# Fitting a minibinder to a staphylococcal EIIA domain, swap by swap

A histidine sits on a strand of this target, between a loop of mixed greasy and acidic residues and a helix bearing positive charges. The protein is a PTS EIIA type-2 domain-containing protein from Staphylococcus, and its partner here is a helical minibinder of 83 residues.

Target sequence: MKKIINDYATNKLTLAEVTEELVELLESNGVLKENNTFIKDVHSRSEQGDLEIYPAVYLPHLKQSYINTSQIIVITRSTDIAIQHKQHFELIIFVVVAMDVSEEAQTYIRNFIKSLADEAYIQKLITKGAM

Starting binder: MSEEYDEEFEEELEEFKEKIKKLKENFDKYTLNYEVFIAKLALNAKLLKRKFPGYYKKVEEFIKEQLKEFKELVKEEEEEEEQ

Structure prediction before any mutation:
Amino acid sequence: MKKIINDYATNKLTLAEVTEELVELLESNGVLKENNTFIKDVHSRSEQGDLEIYPAVYLPHLKQSYINTSQIIVITRSTDIAIQHKQHFELIIFVVVAMDVSEEAQTYIRNFIKSLADEAYIQKLITKGAM
Amino acid sequence: MSEEYDEEFEEELEEFKEKIKKLKENFDKYTLNYEVFIAKLALNAKLLKRKFPGYYKKVEEFIKEQLKEFKELVKEEEEEEEQ
């Protein structure tokens, strides 16, 4: 089975900040082409529909020509944050899909998203990530 | 239940309806919207039923209607593309 799901812990507090941090990582790893519109497109998806699928849990999902490799990135909060006064999210799951995604990868991604309908799984992701 | 309870339910149901409406307006079977719709519907239905157990059946009926409508929309899209 291909491993297209990855965990990432962040000390950022907002979706916008996480998106900025993530774009740099995904560019450096070759998942996204340089000079993409990822930040703008995440914002646009937010305006077209509510990305929040569960209280403080967000699922930004995109299929764009600048995506080289399909990925699921499970963003959790770092446990090293000393102050937890205000939380803008408990979990952010980015799903980026290449235009030429294989049927096998697309099926994997669809099944992953179906599994998010389970509250117990959402809680597991919040506390322990995908792994 | 109190008038505050009924009013709170109606407000949260309307918020849920608006979230679902936006997702349906942006439907595209190639962008995973169906799978996201199902997950969002299931999760928020459980939250509503837990918070407002007096409205359990109304929530169930709403969910069933939304699932039927969305499945019909997806089926129609698939049939048109196969032509």
């Amino acid at each position: 089975m291909k491993k297209i799901i990855n965990d990432y812990a962040t000390n950022k507090l907002t979706l916008a900040e996480v998106t900025e941090e993530l774009v740099e990582l995904l560019e450096s790893n070759g998942v996204l082409k340089e000079n993409n519109t990822f930040i703008k497109d995440v914002h646009s998806r937010s305006e077209q529909g509510d990305l929040e699928i569960y209280p403080a849990v967000y699922l930004p999902h995109l299929k764009q020509s600048y995506i080289n490799t399909s990925q699921i990135i499970v963003i959790t909060r770092s446990t090293d944050i000393a102050i937890q006064h205000k939380q803008h999210f408990e979990l952010i799951i980015f799903v980026v899909v290449a235009m030429d995604v294989s049927e096998e990868a697309q099926t994997y991604i669809r099944n992953f998203i179906k599994s998010l309908a389970d509250e117990a799984y959402i809680q597991k992701l919040i506390t322990k990530g995908a792994m | 239940m109190s008038e505050e309870y009924d009013e709170e339910f109606e407000e949260e149901l309307e918020e849920f309806k608006e979230k679902i409406k936006k997702l349906k307006e942006n439907f595209d079977k190639y962008t995973l919207n169906y799978e996201v719709f199902i997950a969002k519907l299931a999760l928020n239905a459980k939250l509503l039923k837990r918070k407002f157990p007096g409205y359990y059946k109304k929530v169930e009926e709403f969910i069933k209607e939304q699932l039927k409508e969305f499945k019909e929309l997806v089926k129609e899209e698939e049939e048109e593309e196969e032509q």

Every structure and outcome here is a computer prediction, and none has been measured.

The binder initially lays its second helix across that histidine, His61, the loop around Ile53 and the helix around Ile113. Each candidate makes swaps in the binder and is compared with the reference, the best design so far.

## 1. Glu35Ile and Leu47Ile

Suppose Glu35Ile and Leu47Ile go into the second helix: what happens to binding? Glu35 forms a salt bridge with the target's Arg110 and rests against Ile113 and Lys114, while Leu47 meets the target's Tyr54 and Pro55.

Predicted binding weakens, so the reference stays. Both isoleucines keep the old neighbours, but the salt bridge disappears. That is a plausible cost, though either swap could contribute.

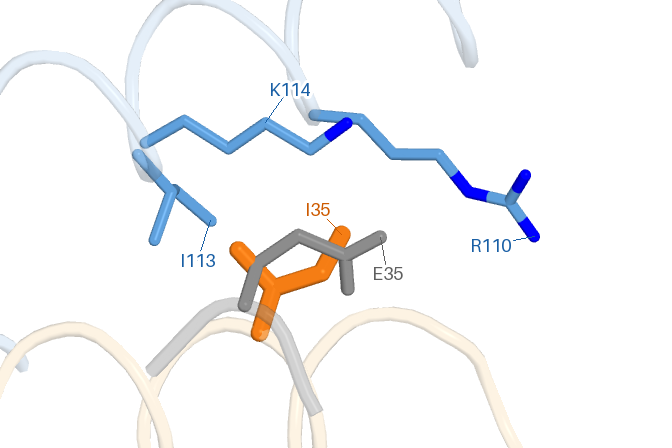
Glu35Ile beside Arg110, Ile113 and Lys114, with the old side chain gray, the new one orange and target residues blue. Here and below, any dashes link polar atoms that lie close in one sampled model; only those that persist from model to model count as bonds in the text.

## 2. Asn33Ser and Lys40Met

Do Asn33Ser and Lys40Met make this a weaker binder? Asn33 hydrogen-bonds to the target's His61. Lys40 lies against the target's Ile53 and hydrogen-bonds to the Asp50 backbone.

The prediction is stronger, in fact, and this becomes the reference. Both hydrogen bonds go, but Met40 stays on Ile53, and the binder's Lys19 and Tyr30 gain bonds to the target's Glu52 backbone and Gln48, respectively. An uncharged chain may suit Ile53 better, though the swaps share the credit.

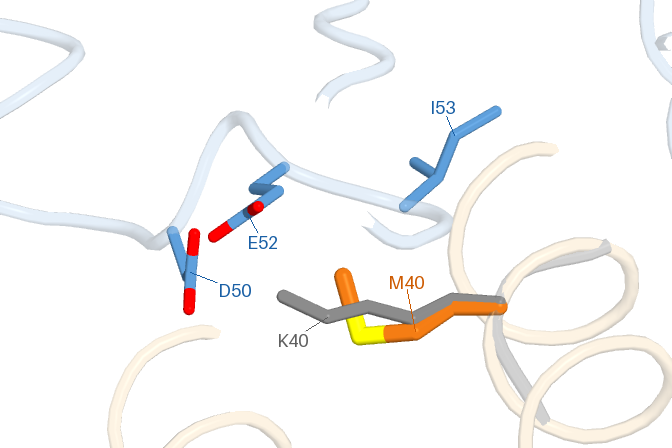
Lys40Met with the target's Asp50, Glu52 and Ile53.

## 3. Leu32Gln and Leu43His

Would ordering Leu32Gln with Leu43His give a better binder? Leu32, in a loop, touches the target's Ile109 and Ile113. Leu43 nestles among the target's Ile53, Tyr54, Leu116, Ala117, Glu119 and Ile122.

No, the prediction is far worse, and the pair is dropped. The binder has no reliable modelled placement, so new contacts cannot be read. Putting polar groups against largely greasy surfaces is a likely problem.

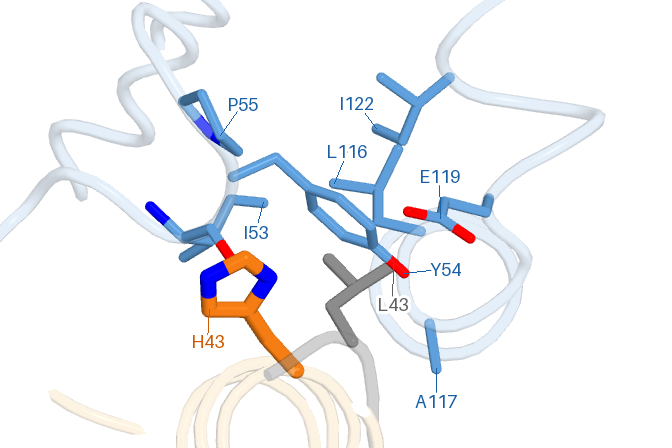
Leu43His with the target's Ile53, Tyr54, Leu116, Ala117 and nearby residues.

## 4. Glu35Asp and Asn44Asp

Could Glu35Asp and Asn44Asp tighten the hold? Glu35 spans the target's Arg110, Ile113 and Lys114, and Asn44 hydrogen-bonds to the backbone of its Ile53.

No, the modelled hold is far looser, and neither swap is kept. Asp35 retains the salt bridge but no longer reaches Lys114. Asp44 loses the backbone bond, perhaps because a carboxylate cannot donate a hydrogen bond as an amide does.

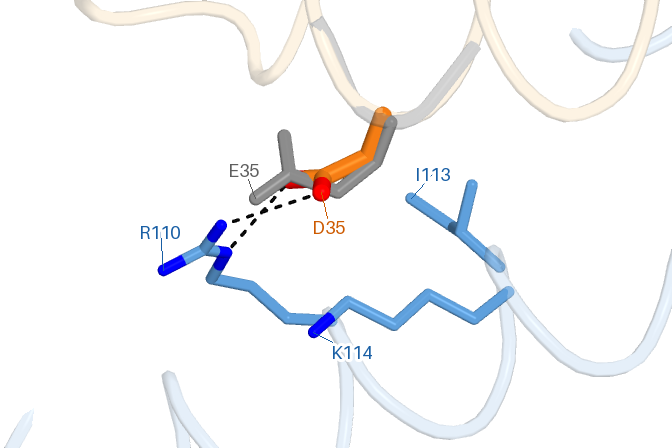
Glu35Asp with the target's Arg110, Ile113 and Lys114.

## 5. Asn44Gln and Lys46His

What happens to binding with Asn44Gln and Lys46His? Asn44 bonds to the target's Ile53 backbone, while Lys46 bonds to its Ala117 backbone and lies along Glu119.

It is expected to weaken, leaving the reference unchanged. Gln44 preserves its bond, whereas His46 keeps only the Glu119 contact. The shorter reach of histidine may matter, but the longer glutamine could also shift the fit.

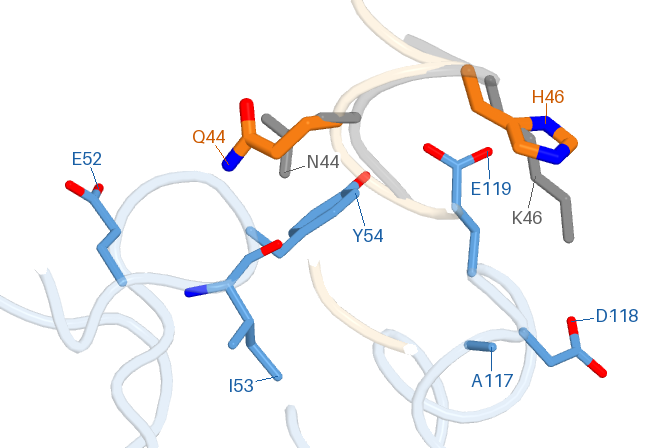
Lys46His and Asn44Gln with target residues including Ile53, Ala117 and Glu119.

## 6. Lys22Arg and Ala42Ile

Is the binder weaker with Lys22Arg and Ala42Ile? Lys22, on the first helix, touches the target's Gly49, and Ala42 touches its Ala117.

It is predicted to be about equivalent, so the reference stands. Arg22 only grazes Gln48 and Gly49, and Ile42 finds no partner beyond Ala117. The added bulk seems to buy nothing.

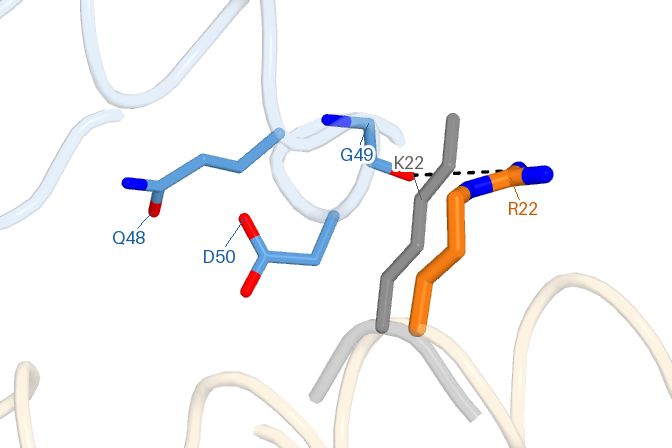
Lys22Arg with the target's Gln48, Gly49 and Asp50.

## 7. Glu69Lys

Is Glu69Lys worth ordering for better binding? Glu69, on the third helix, has no lasting contact with the target.

No, the computed result is much the same, and the swap is set aside. Lys69 is also out of reach, which probably explains why reversing the charge matters so little.

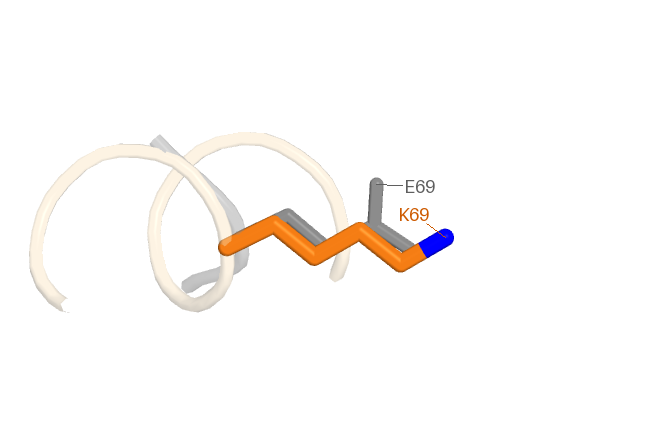
Glu69Lys, with no target residue close enough to draw.

## 8. Glu35Met

Could Glu35Met alone give a tighter hold? Glu35 pairs with the target's Arg110 while its stem lies against Ile113 and Lys114.

No, the predicted hold is looser, so glutamate stays. Met35 keeps Ile113 and Lys114 but loses Arg110 entirely. Together with the isoleucine and aspartate candidates, this suggests that the position needs both negative charge and reach.

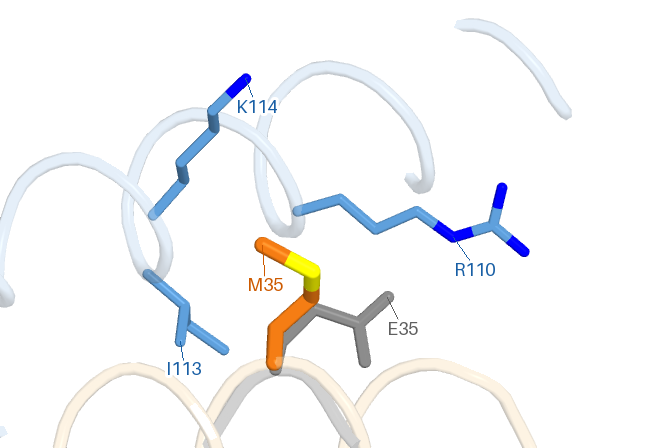
Glu35Met with the target's Arg110, Ile113 and Lys114.

## 9. Tyr30Gly and Met40Ile

Suppose Tyr30Gly and Met40Ile are introduced: how does binding respond? Tyr30, in the loop, touches the target's Arg45 and hydrogen-bonds to Gln48. Met40 leans on the target's Ile53.

It is predicted to weaken, and both are discarded. Gly30 loses touch with the target, Ile40 still meets Ile53, and nearby contacts reshuffle. The missing ring or the branched isoleucine could be responsible.

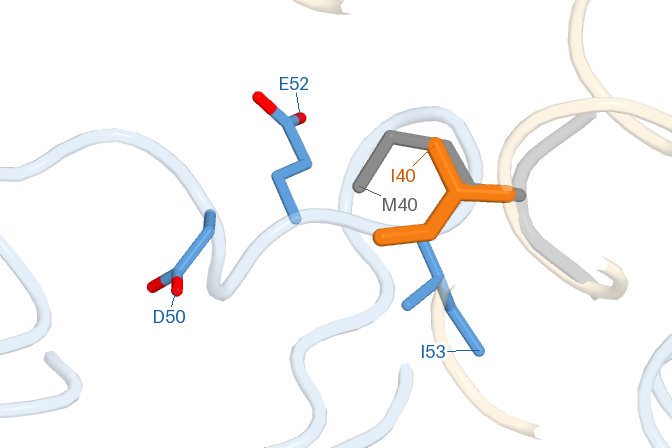
Met40Ile with the target's Asp50, Glu52 and Ile53.

## 10. Leu23Phe

Does Leu23Phe weaken the binder? Leu23, on the first helix, only brushes the target's Arg45.

On the contrary, modelled binding strengthens, making this the reference. Phe23 settles against the target's Asp50, Leu51 and Ile53. The larger ring appears to cover loop surface that leucine leaves open, and as a lone swap it earns the credit.

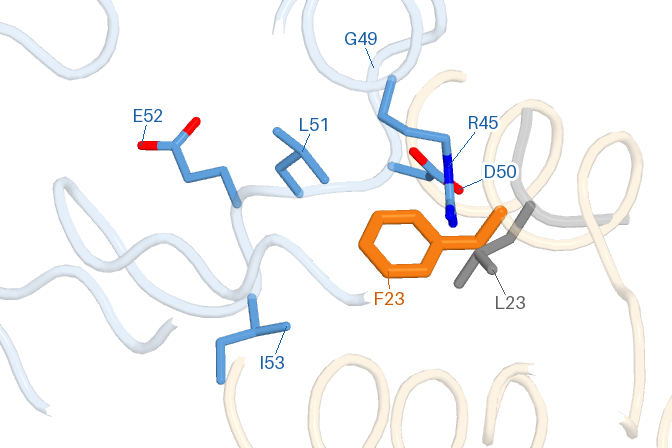
Leu23Phe with the target's Arg45 and the loop from Gly49 to Ile53.

## 11. Leu32Gly and Ala39Val

Would ordering Leu32Gly with Ala39Val improve the binder? Leu32 now touches the target's Ile113, and Ala39 faces its Leu116 and Ala117.

Yes, the predicted binder is better, and both swaps carry forward. Gly32 hardly reaches Ile113, but Val39 adds Ile113 and Lys114 to alanine's contacts. Valine may fill space along the target helix while glycine frees the binder loop, though neither is tested alone.

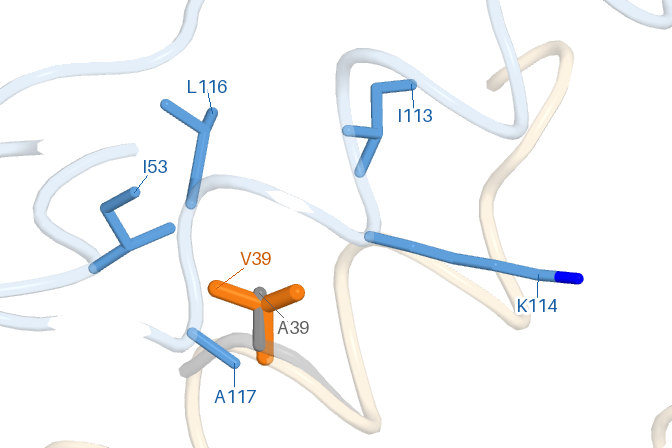
Ala39Val with the target's Ile53, Ile113, Lys114, Leu116 and Ala117.

## 12. Glu25Leu and Thr31Ser

Could Glu25Leu and Thr31Ser make the grip tighter? Glu25, on the first helix, skims the target's Gln48. Thr31, in the loop, rests on the target's Lys63 and Val97.

Yes, the computed grip tightens, giving a new reference. Leu25 lies against Gly49, and Ser31 hydrogen-bonds to His61 while touching Leu62 and Lys63. The smaller serine may fit the strand better, and losing a negative charge near the acidic loop could also help.

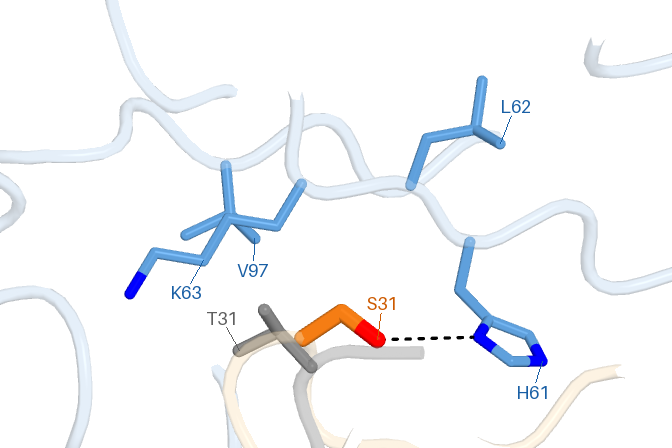
Thr31Ser with the target's His61, Leu62, Lys63 and Val97.

## 13. Phe23Asp

What would Phe23Asp do to binding? Phe23 now covers the target loop from Asp50 through Ile53.

Predicted binding falls sharply, so phenylalanine stays. Asp23 only grazes Gly49 and Asp50, and the binder's Lys19 loses its salt bridge to Glu52. A small acid probably fails twice here, uncovering greasy surface and repelling the loop's own acids.

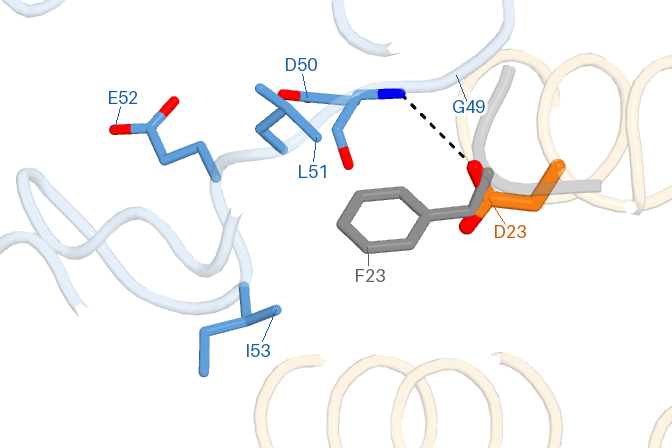
Phe23Asp with the target loop from Gly49 to Ile53.

## 14. Tyr34Glu and Glu82Lys

Might Tyr34Glu and Glu82Lys make a weaker binder? Neither Tyr34, on the second helix, nor Glu82, on the third, holds a steady target contact.

The prediction is roughly unchanged, and the reference remains. Neither replacement engages the target, so these positions seem to have little say in the interface.

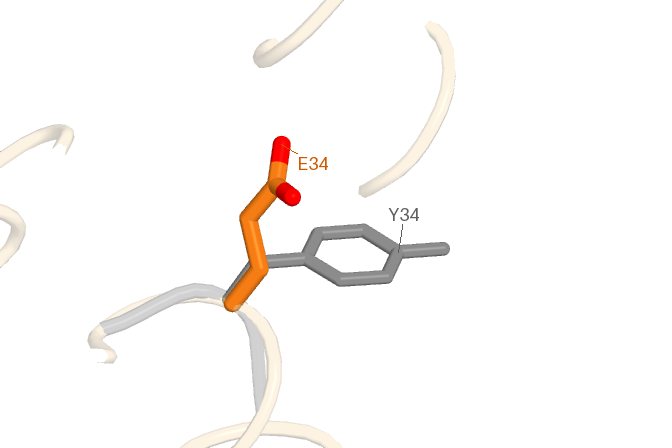
Tyr34Glu, with no target residue near enough to show.

## 15. Lys29Leu and Tyr30Gly

Would Lys29Leu with Tyr30Gly be a better binder to order? In the binder loop, Lys29 just brushes the target's Arg110, and Tyr30 now rests on its Lys63.

No, modelled binding is equivalent, and the pair is left behind. Leu29 skims Arg45, Gly30 touches nothing steadily, and the binder's Ser31 loses its His61 bond. The contacts do not explain why these losses are tolerated, but the ring looks dispensable in this setting.

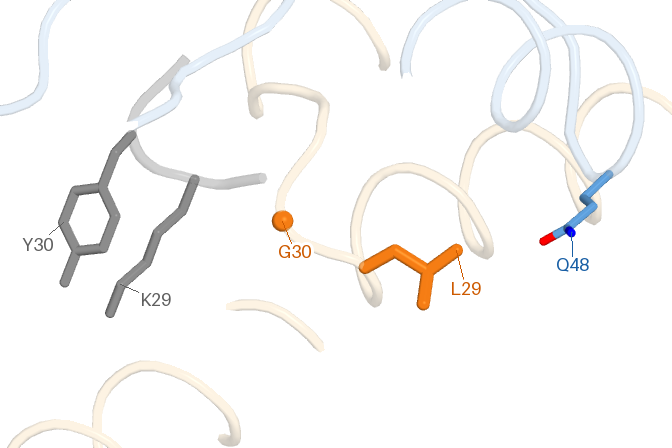
Tyr30Gly and Lys29Leu near the target's Gln48, with the old binder laid onto the new pose.

## 16. Leu43Phe

Could Leu43Phe hold the target more tightly? Leu43 sits among the target's Ile53, Tyr54, Ala117 and Ile122.

No, the expected hold is much looser, and leucine stays. Phe43 gains Leu116 and Glu119 but loses Ile53, while the binder's first helix gives up contacts with Asp50, Leu51 and Glu52. The ring may wedge the partners apart. Histidine also accompanied a large predicted loss here, so shape seems to matter as well as greasiness.

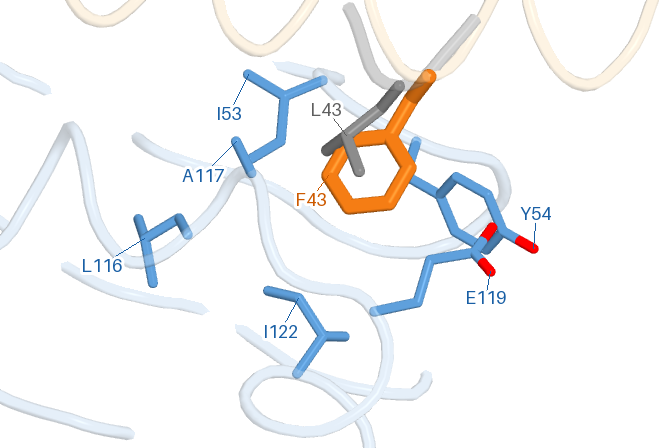
Leu43Phe with the target's Ile53, Tyr54, Leu116, Ala117, Glu119 and Ile122.

## 17. Lys17Arg and Tyr30Phe

Suppose Lys17Arg and Tyr30Phe are made: what becomes of binding? Lys17, on the first helix, has no steady target partner, and Tyr30 touches the target's Lys63.

Little change is predicted, so the reference holds. Arg17 stays clear, and Phe30 meets His61, Lys63 and Val97. The binder's Ser31 and Ser33 lose their His61 bonds, with Ser31 turning to the target's Gln106 and Arg110. Gains and losses may simply cancel.

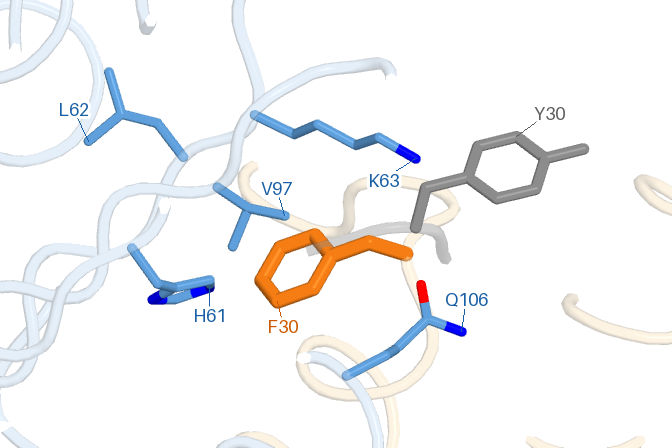
Tyr30Phe with the target's His61, Leu62, Lys63, Val97 and Gln106.

## What this target wants

The best design is candidate 12, carrying Leu23Phe, Glu25Leu, Thr31Ser, Leu32Gly, Asn33Ser, Ala39Val and Lys40Met. Its interface is modelled with confidence, and its predicted binding is far better than the starting binder's.

Final binder: MSEEYDEEFEEELEEFKEKIKKFKLNFDKYSGSYEVFIVMLALNAKLLKRKFPGYYKKVEEFIKEQLKEFKELVKEEEEEEEQ

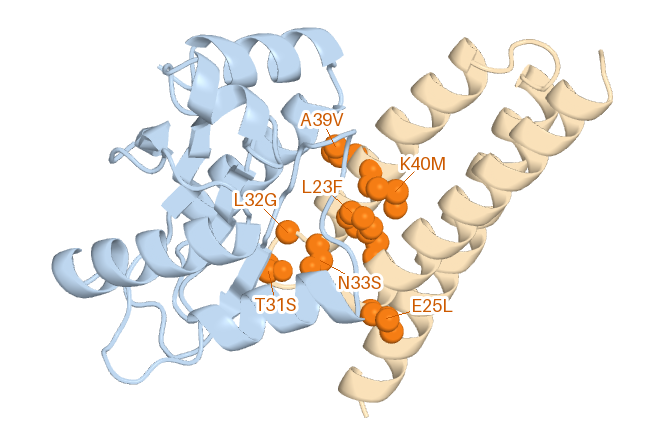
The final complex, with the target pale blue, the binder pale orange and side chains that differ from the start as orange spheres.

The predictions favor nonpolar side chains of the right size: an aromatic ring at binder position 23 over the target's Asp50 to Ile53 loop, and leucine at 43 between Ile53, Tyr54 and Ala117. The binder's Val36 and Leu47 extend this greasy face. So do Val39 and Met40, although their support comes from paired swaps.

Around that core, the favored design keeps the binder's Glu35 reaching the target's Arg110, and its Asn44 and Lys46 bonding to the target backbone. Salt bridges, untested by swaps, link binder Lys19 to Asp50 and Glu52, and binder Arg50 to Glu119. Small residues at binder positions 31 to 33 suit the region by His61, though the serines' bonds to it appear expendable.

The predictions argue against an acid at 23, a ring at 43 and a neutral side chain at 35, and they caution against aspartates at 35 and 44 together. Swaps away from the interface, at 17, 34, 69 and 82, show no sign of changing predicted binding.